Researcher: This site on a bacterial protein tyrosine phosphatase is mostly loop, with nonpolar side chains lying among exposed backbone groups and charges. A binder has to cover the greasy parts while giving partners to the polar groups it takes out of water.

The target sequence is: MKNLSFLVICTGNSCRSQMAEAYLRHFAKIHNLKASIFSAGIEAHGVNPKVIDTLSDDNIDISKHTSNTIDEYIKHDISHIITVCDHANENCPIFPKKTIKTHQNFYDPTKATGSEHEINEAFKKTRIQIKKFCENYINQFI

The starting design, a 65-residue minibinder, is: SPPPMSAEDYRLFLRLLERRQQNNGPNPDDDDPDDAEFYALYRLYRAYLRQQQRQRRRRRRRQQG

Structure prediction before any mutation:
């Protein structure tokens, strides 16, 4: 497969798919992997500010990221689809061209309750899990 | 709201979709005259899926009270 393009999908393209897009792009750059990397949601809810802060703690800048629906990418030549929540896995449309799909559910830290510290720890925990997944995922292509 | 997808349109959509995914159709890099028809049907397919998602969420909310 010569042209690698990845689309990460979650419910709102606000948290988990934003983290995954960022880390897939990060590891692809580290390994000099030629790939286009995008994220989208079943809906578009805007990028969650805590995600920006949480990624900044790991020196990842997504200040220019946008939140988009899957419809933005239907005409793109997407080779691989990654769903990162169960809702996205259940509601992902069939794409026009054949794709290779992978699914891994991650906890939605926007549902976390408690003190500000406990909420920030939930975002950090999800970020770390997604970072590890993305590292392992990109390693399949190097 | 978008019109419902007719059964005839859905069958045509599925046929065109299967052809595109099998790589037996036109060269992927070529402008295919059927692309406009396919993507028009694809928009109806996407609207249909969104309607189904909304109906599933309404059923879940009623069951949960």
């Amino acid at each position: 497969m010569k042209n690698l393009s990845f689309l990460v999908i979650c419910t709102g393209n606000s948290c988990r798919s934003q983290m995954a897009e960022a880390y897939l792009r990060h590891f692809a750059k580290i390994h000099n992997l030629k790939a286009s990397i995008f994220s989208a949601g079943i809906e578009a809810h805007g990028v969650n500010p805590k995600v920006i802060d949480t990624l900044s703690d790991d020196n990842i800048d997504i200040s220019k990221h946008t939140s988009n629906t899957i419809d933005e990418y239907i005409k793109h030549d997407i080779s691989h689809i990654i769903t990162v929540c169960d809702h996205a896995n259940e509601n992902c449309p069939i794409f026009p061209k054949k794709t290779i799909k992978t699914h891994q559910n991650f906890y939605d830290p926007t549902k976390a309750t408690g003190s500000e510290h406990e909420i920030n720890e939930a975002f950090k925990k999800t970020r770390i899990q997604i970072k590890k997944f993305c590292e392992n995922y990109i390693n399949q292509f190097i | 709201s978008p019109p419902p997808m007719s059964a005839e349109d859905y069958r045509l959509f599925l046929r065109l979709l299967e052809r595109r995914q099998q790589n037996n159709g036109p060269n992927p890099d070529d402008d295919d005259p059927d692309d406009a028809e396919f993507y028009a049907l694809y928009r109806l397919y996407r609207a249909y899926l969104r309607q189904q998602q909304r109906q599933r969420r309404r059923r879940r909310r009623r069951q949960q009270g």

How do they meet?

Modeller: All the structures and binding effects here are computed predictions rather than measurements. The binder lays two helices against the target loop running from P93 to K98. From helix 1, L17 touches target I94 and P96, and Q21 hydrogen-bonds to the backbone of target F95. Helix 2 brings F38, Y39, Y42, Y45 and L49 to the same loop, while its polar side chains reach target D71, H87 and N91.

Researcher: What happens with Y42F/R50W/Q53S, all in helix 2?

Modeller: That design ranks far lower than the start. Binder Y42 originally rests against target I74 and P96 and hydrogen-bonds to the I94 backbone. R50 forms a salt bridge with target D71, and Q53 hydrogen-bonds to target H87 while touching N91. The replacements remove a hydroxyl, a charge and some reach, respectively. Any of these could matter, but there is no reliable pose to inspect.

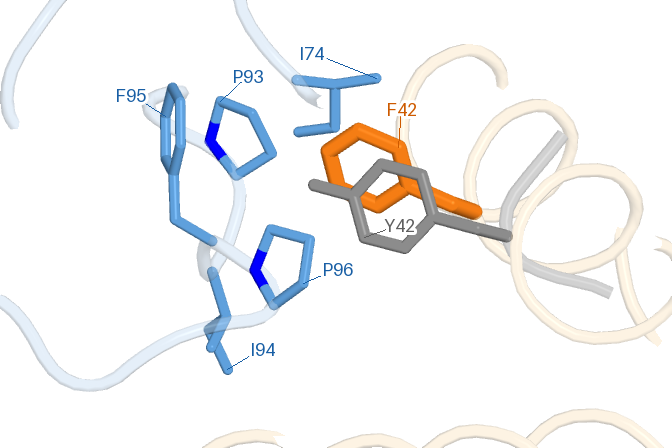
Y42F near target I74 and P93 to P96, with the old side chain in gray, the new one in orange and target residues in blue. Dashes in these pictures mark polar contacts in a single prediction; the text follows the consensus of the predictions, so the two can differ.

Researcher: And Y45F/Q53S/R57K, on the same helix?

Modeller: A large predicted loss, with no dependable placement. In the start, Y45 lies against target P93 and hydrogen-bonds to the I94 backbone, which a phenylalanine side chain cannot do. R57 has no stable contact to lose, so I suspect positions 45 and 53, though their effects are not separated.

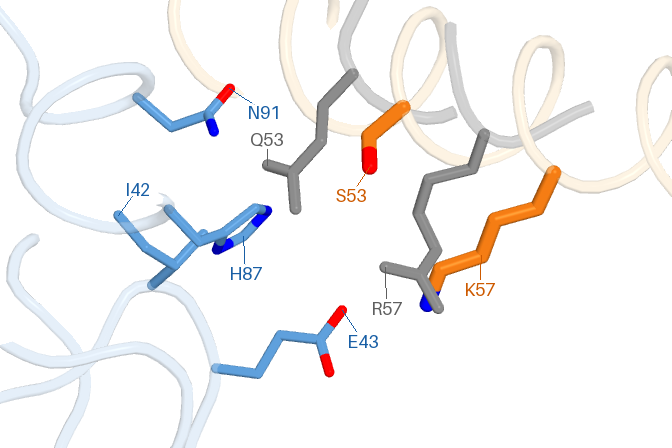
Q53S and R57K with target I42, E43, H87 and N91.

Researcher: What does Y45I do alone?

Modeller: It is predicted to bind much more weakly than the start, and its pose is uncertain. Isoleucine is hydrophobic, but has neither a flat ring to lay on target P93 nor a hydroxyl for the backbone. Greasiness alone seems insufficient here.

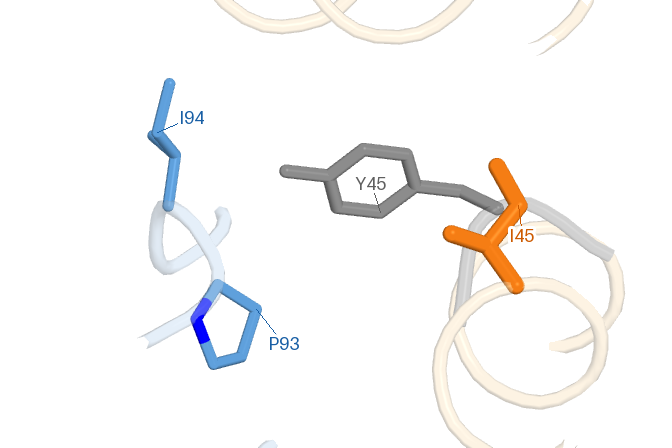
Y45I beside target P93 and I94.

Researcher: How about Y39M, earlier in helix 2?

Modeller: It ranks lower, so the start stays. Y39 leans on target K75 and P96, whereas the methionine design cannot be placed with confidence. A flexible chain may cover the proline and the lysine's hydrocarbon stem less well than a rigid ring does.

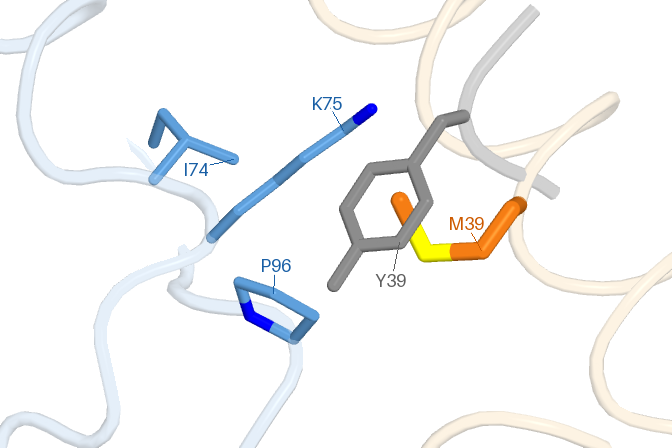
Y39M beside target I74, K75 and P96.

Researcher: What about R46E, midway along that helix?

Modeller: By the model, it is far less likely to bind than the start. R46 pairs with target D71 and touches P93. No trustworthy pose emerges for glutamate, but a negative charge facing that aspartate would plausibly turn attraction into repulsion.

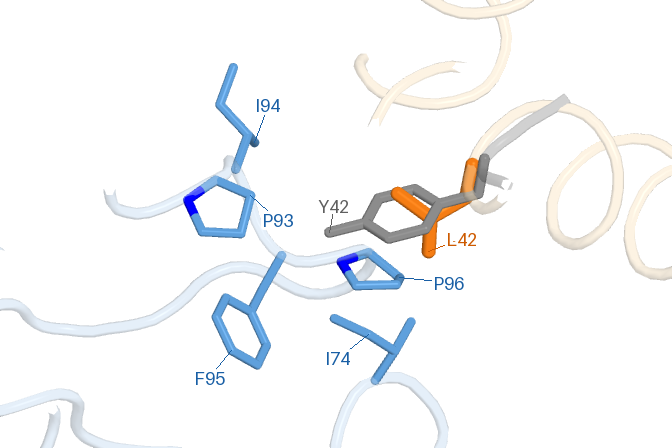
Y42L, laid onto the earlier design's pose, near target I74 and P93 to P96.

Researcher: And Y39W?

Modeller: Two trials need setting in their proper order before that one: Y42L/L49A/R56S precedes R46E. That helix 2 design also ranks far below the start, with no reliable pose. It removes the Y42 ring and hydroxyl, trims L49 where it meets target P93, and shortens R56, which hydrogen-bonds to target N91. The loss cannot be assigned to one replacement, unlike that of R46E, and neither design is kept.

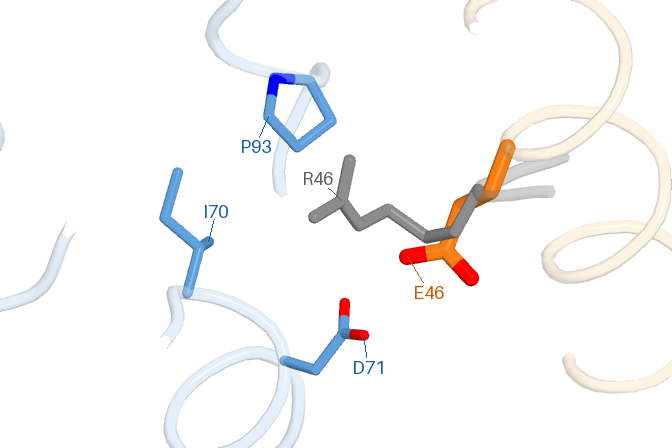
R46E with target I70, D71 and P93.

Researcher: How does Y39W fare, then?

Modeller: It is predicted to bind more tightly and becomes the best design so far. Tryptophan keeps the contacts with target K75 and P96 and extends to I74. Together with the methionine result, this suggests that a broad aromatic face suits the patch. Elsewhere, binder R20 now touches target P96, Y45 touches target I94, and R60 forms a salt bridge with target E90.

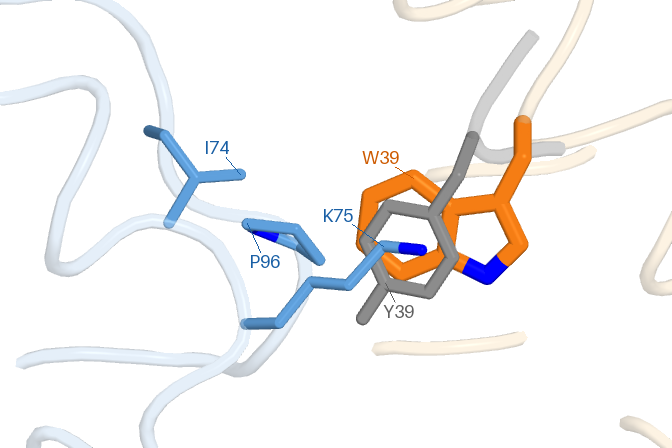
Y39W beside target I74, K75 and P96.

Researcher: With W39 carried forward, what does Q53H do?

Modeller: The ranking is about the same, so it is not kept. In the best design so far, Q53 only touches target N91. Histidine instead meets target I42 and H87 and hydrogen-bonds to E43, an exchange with no evident net benefit.

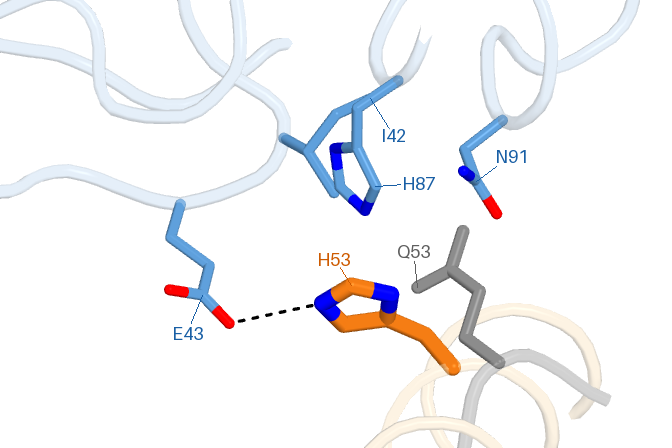
Q53H among target I42, E43, H87 and N91.

Researcher: What comes of Q21Y/L49H/R57Q, spanning both helices?

Modeller: A predicted gain, and all three are carried forward. Y21 preserves glutamine's hydrogen bond to the target F95 backbone and its contacts with K97 and K98. H49 still covers target P93, as leucine does, but also touches N91 and hydrogen-bonds to its backbone. Q57 hydrogen-bonds to target H87, where R57 only grazes E43. Binder R20 also shifts from touching target P96 to bonding with its backbone. Better pairing of polar groups may help, but no single replacement can take the credit.

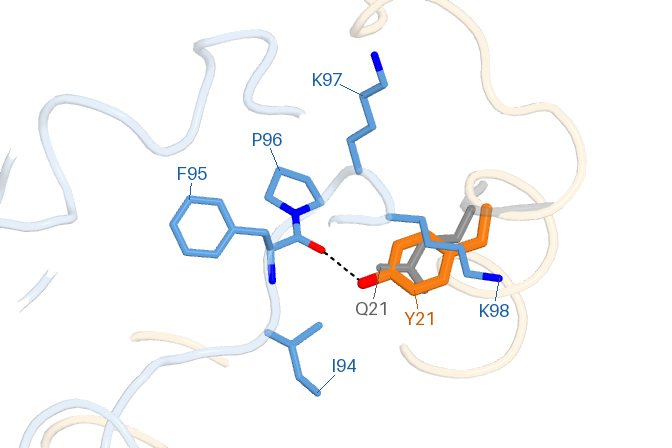
Q21Y along target I94 to K98.

Researcher: And G25I, in the binder's connecting loop?

Modeller: It ranks about level with the best design so far and is left out. Neither glycine nor isoleucine holds a contact with the target. Nearby, binder N27 comes to rest on target K75, without apparent benefit.

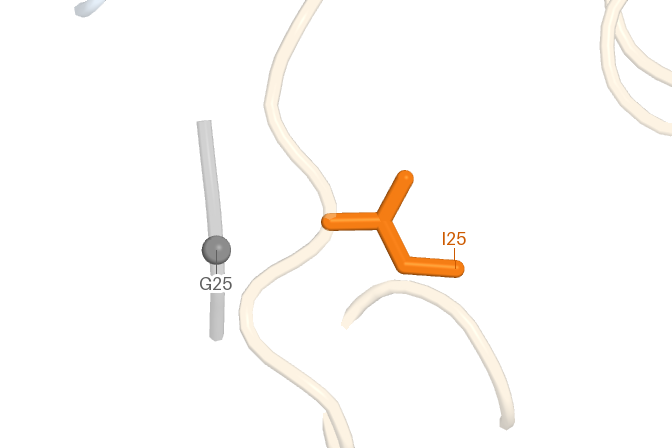
G25I, with no target residue close enough to be drawn.

Researcher: What about Y42T/R46D/R50K in helix 2?

Modeller: Predicted binding is much weaker, and the pose is unresolved. Threonine lacks the ring that Y42 sets against target I74 and P96, and probably the reach to the I94 backbone. Of the arginines paired with target D71, one becomes an acid while the other stays positive as lysine. Repulsion at position 46 would agree with R46E, though this design does not isolate it.

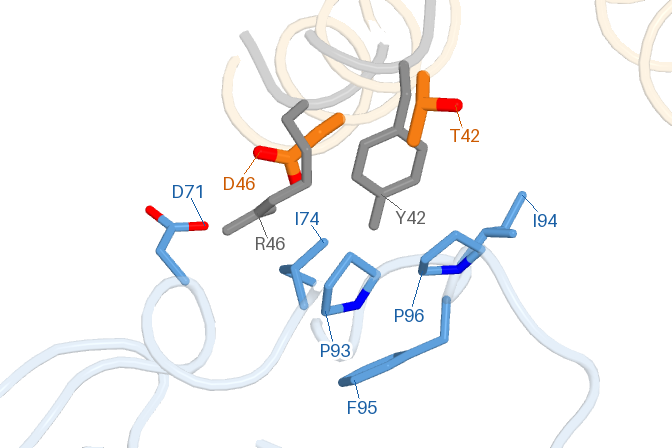
Y42T and R46D, laid onto the earlier design's pose, with target D71, I74 and P93 to P96.

Researcher: How does R46Y compare?

Modeller: There is little predicted change, and R46 stays. Tyrosine gives up the salt bridge but hydrogen-bonds to the side chain and backbone of target D71, while lying against D71, I74 and P93. A positive charge therefore seems dispensable here if a neutral residue can partner the aspartate and cover its neighbours.

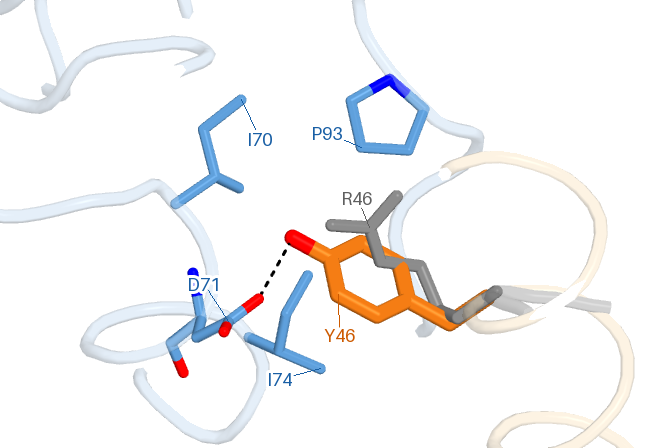
R46Y with target I70, D71, I74 and P93.

Researcher: And N27L/R50L/Q53Y, across the loop and helix 2?

Modeller: That design roughly ties with the best so far and is not adopted. L27 meets target K75 and H76, whereas N27 only brushes D77 and K97. Y53 spreads beyond target N91 to I42, E43 and H87, hydrogen-bonding to E43 and H87. However, L50 loses the salt bridge to target D71. Binder R20, H49 and R60 also give up their hydrogen bond to target P96, packing against N91 and salt bridge with E90, respectively. Gains and losses may cancel.

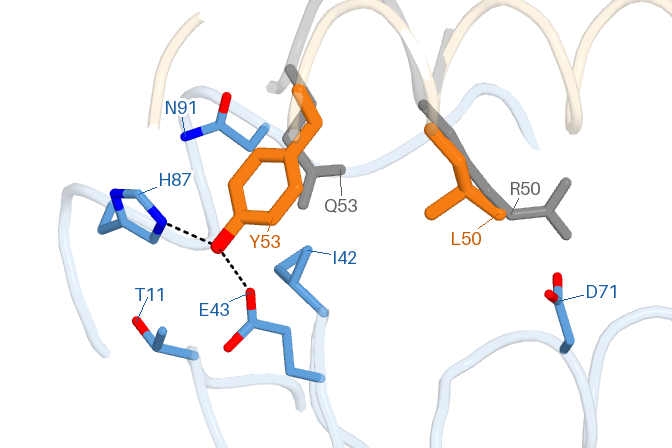
Q53Y and R50L with target I42, E43, D71, H87 and N91.

Researcher: What does P26S do in the loop?

Modeller: It leaves the ranking essentially unchanged. Neither proline nor serine engages the target steadily, and P26 is retained.

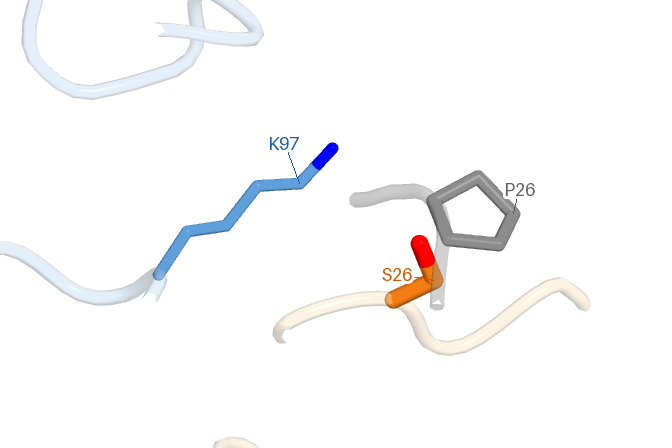
P26S with target K97.

Researcher: What about Q53Y by itself?

Modeller: It ranks higher and becomes the best design so far. Where glutamine touches only target N91, tyrosine lies across I42, E43, H87 and N91 and hydrogen-bonds to E43. Binder F13 also gains contact with target I94, although H49 stops packing against target N91 and R60 loses target E90. A large ring with a polar tip seems to fit this mixed surface, perhaps spanning it better than the smaller histidine. The result also suggests that N27L and R50L, taken together, offset this benefit in the earlier combination.

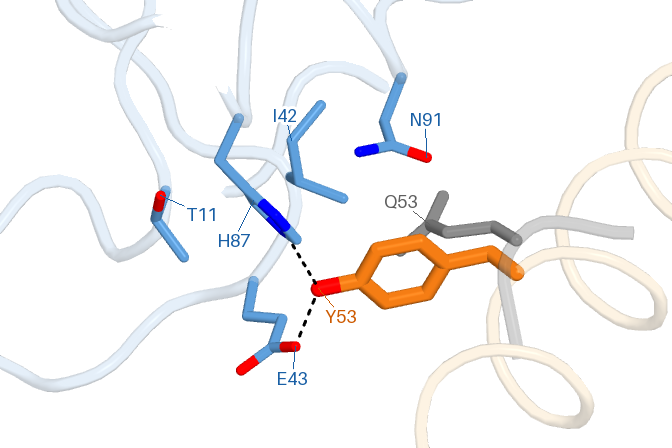
Q53Y among target T11, I42, E43, H87 and N91.

Researcher: With Y53 in place, how does R46Y fare?

Modeller: Again it is about as likely to bind, by the model, so arginine remains. Tyrosine exchanges the salt bridge for a hydrogen bond to target D71 and rests on D71, I74 and P93, while binder F13 loses target I94. The two ways of meeting the aspartate look comparable.

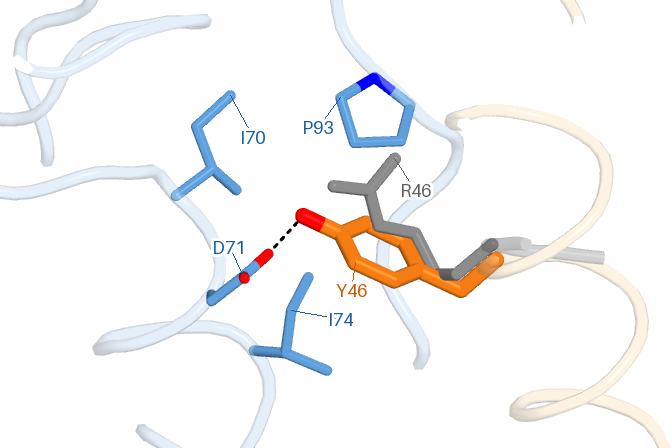
R46Y beside target I70, D71, I74 and P93.

Researcher: And P26S on this background?

Modeller: No appreciable change is predicted, and it is not kept. This loop position still makes no lasting target contact with either side chain.

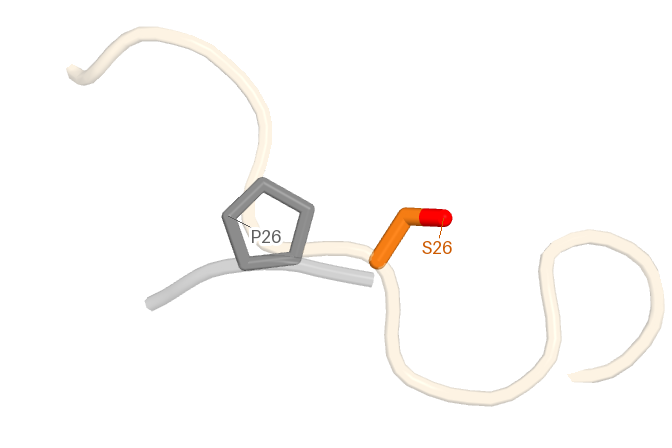
P26S, with no target residue near enough to be drawn.

Researcher: What happens with Y10I/Y21Q/Y53Q?

Modeller: It ranks far below the best design so far. In helix 1, Y10 only skims target I94 and I10 has no stable contact, while Q21 makes the same contacts as Y21. Q53 loses tyrosine's hydrogen bond and merely brushes target I42, E43 and N91. Binder F13 leaves target I94, R20 trades its backbone bond for simple contact with target P96, and H49 settles against target N91 again. Undoing Q53Y probably contributes, but the contacts do not reveal how much positions 10 and 21 add to the loss.

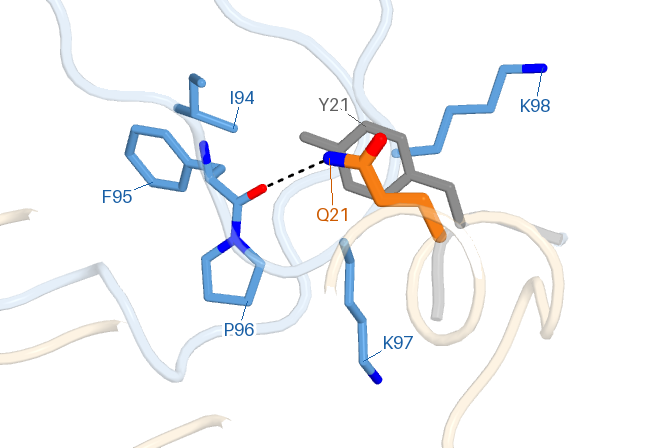
Y21Q along target I94 to K98.

Researcher: Which design is best overall?

Modeller: The one carrying Q21Y/Y39W/L49H/Q53Y/R57Q. It ranks far higher than the start, and its interface is predicted with confidence.

Its sequence is: SPPPMSAEDYRLFLRLLERRYQNNGPNPDDDDPDDAEFWALYRLYRAYHRQQYRQRQRRRRRQQG

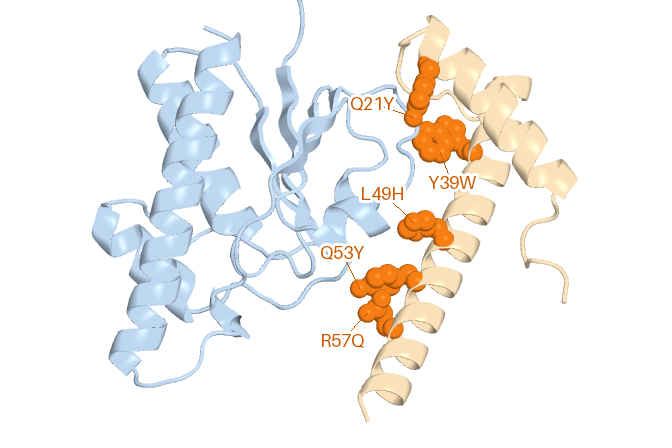
The whole final complex, with the target in pale blue, the binder in pale orange and side chains that differ from the start as orange spheres.

Researcher: So what does this target want from a binder?

Modeller: The predictions favor covering target P93, I94 and P96 while hydrogen-bonding to the nearby backbone. Binder Y42 and Y45 do both, supported by nonpolar F13, L17 and F38 and by backbone bonds from R20, Y21 and H49. The clearest gains come from large aromatics on either side: W39 against target I74, K75 and P96, and Y53 across target I42, E43, H87 and N91. Binder Y21, H49 and Q57 are supported only as a group.

Facing target D71, the predictions favor arginine or tyrosine at binder position 46 and, less certainly, arginine at 50. They argue against an acid at 46, methionine at 39 and isoleucine at 45. Every design that replaces Y42 also ranks far lower, though always with other replacements present, so keeping that tyrosine is prudent. The replacements at binder loop positions 25 and 26 offer no predicted advantage.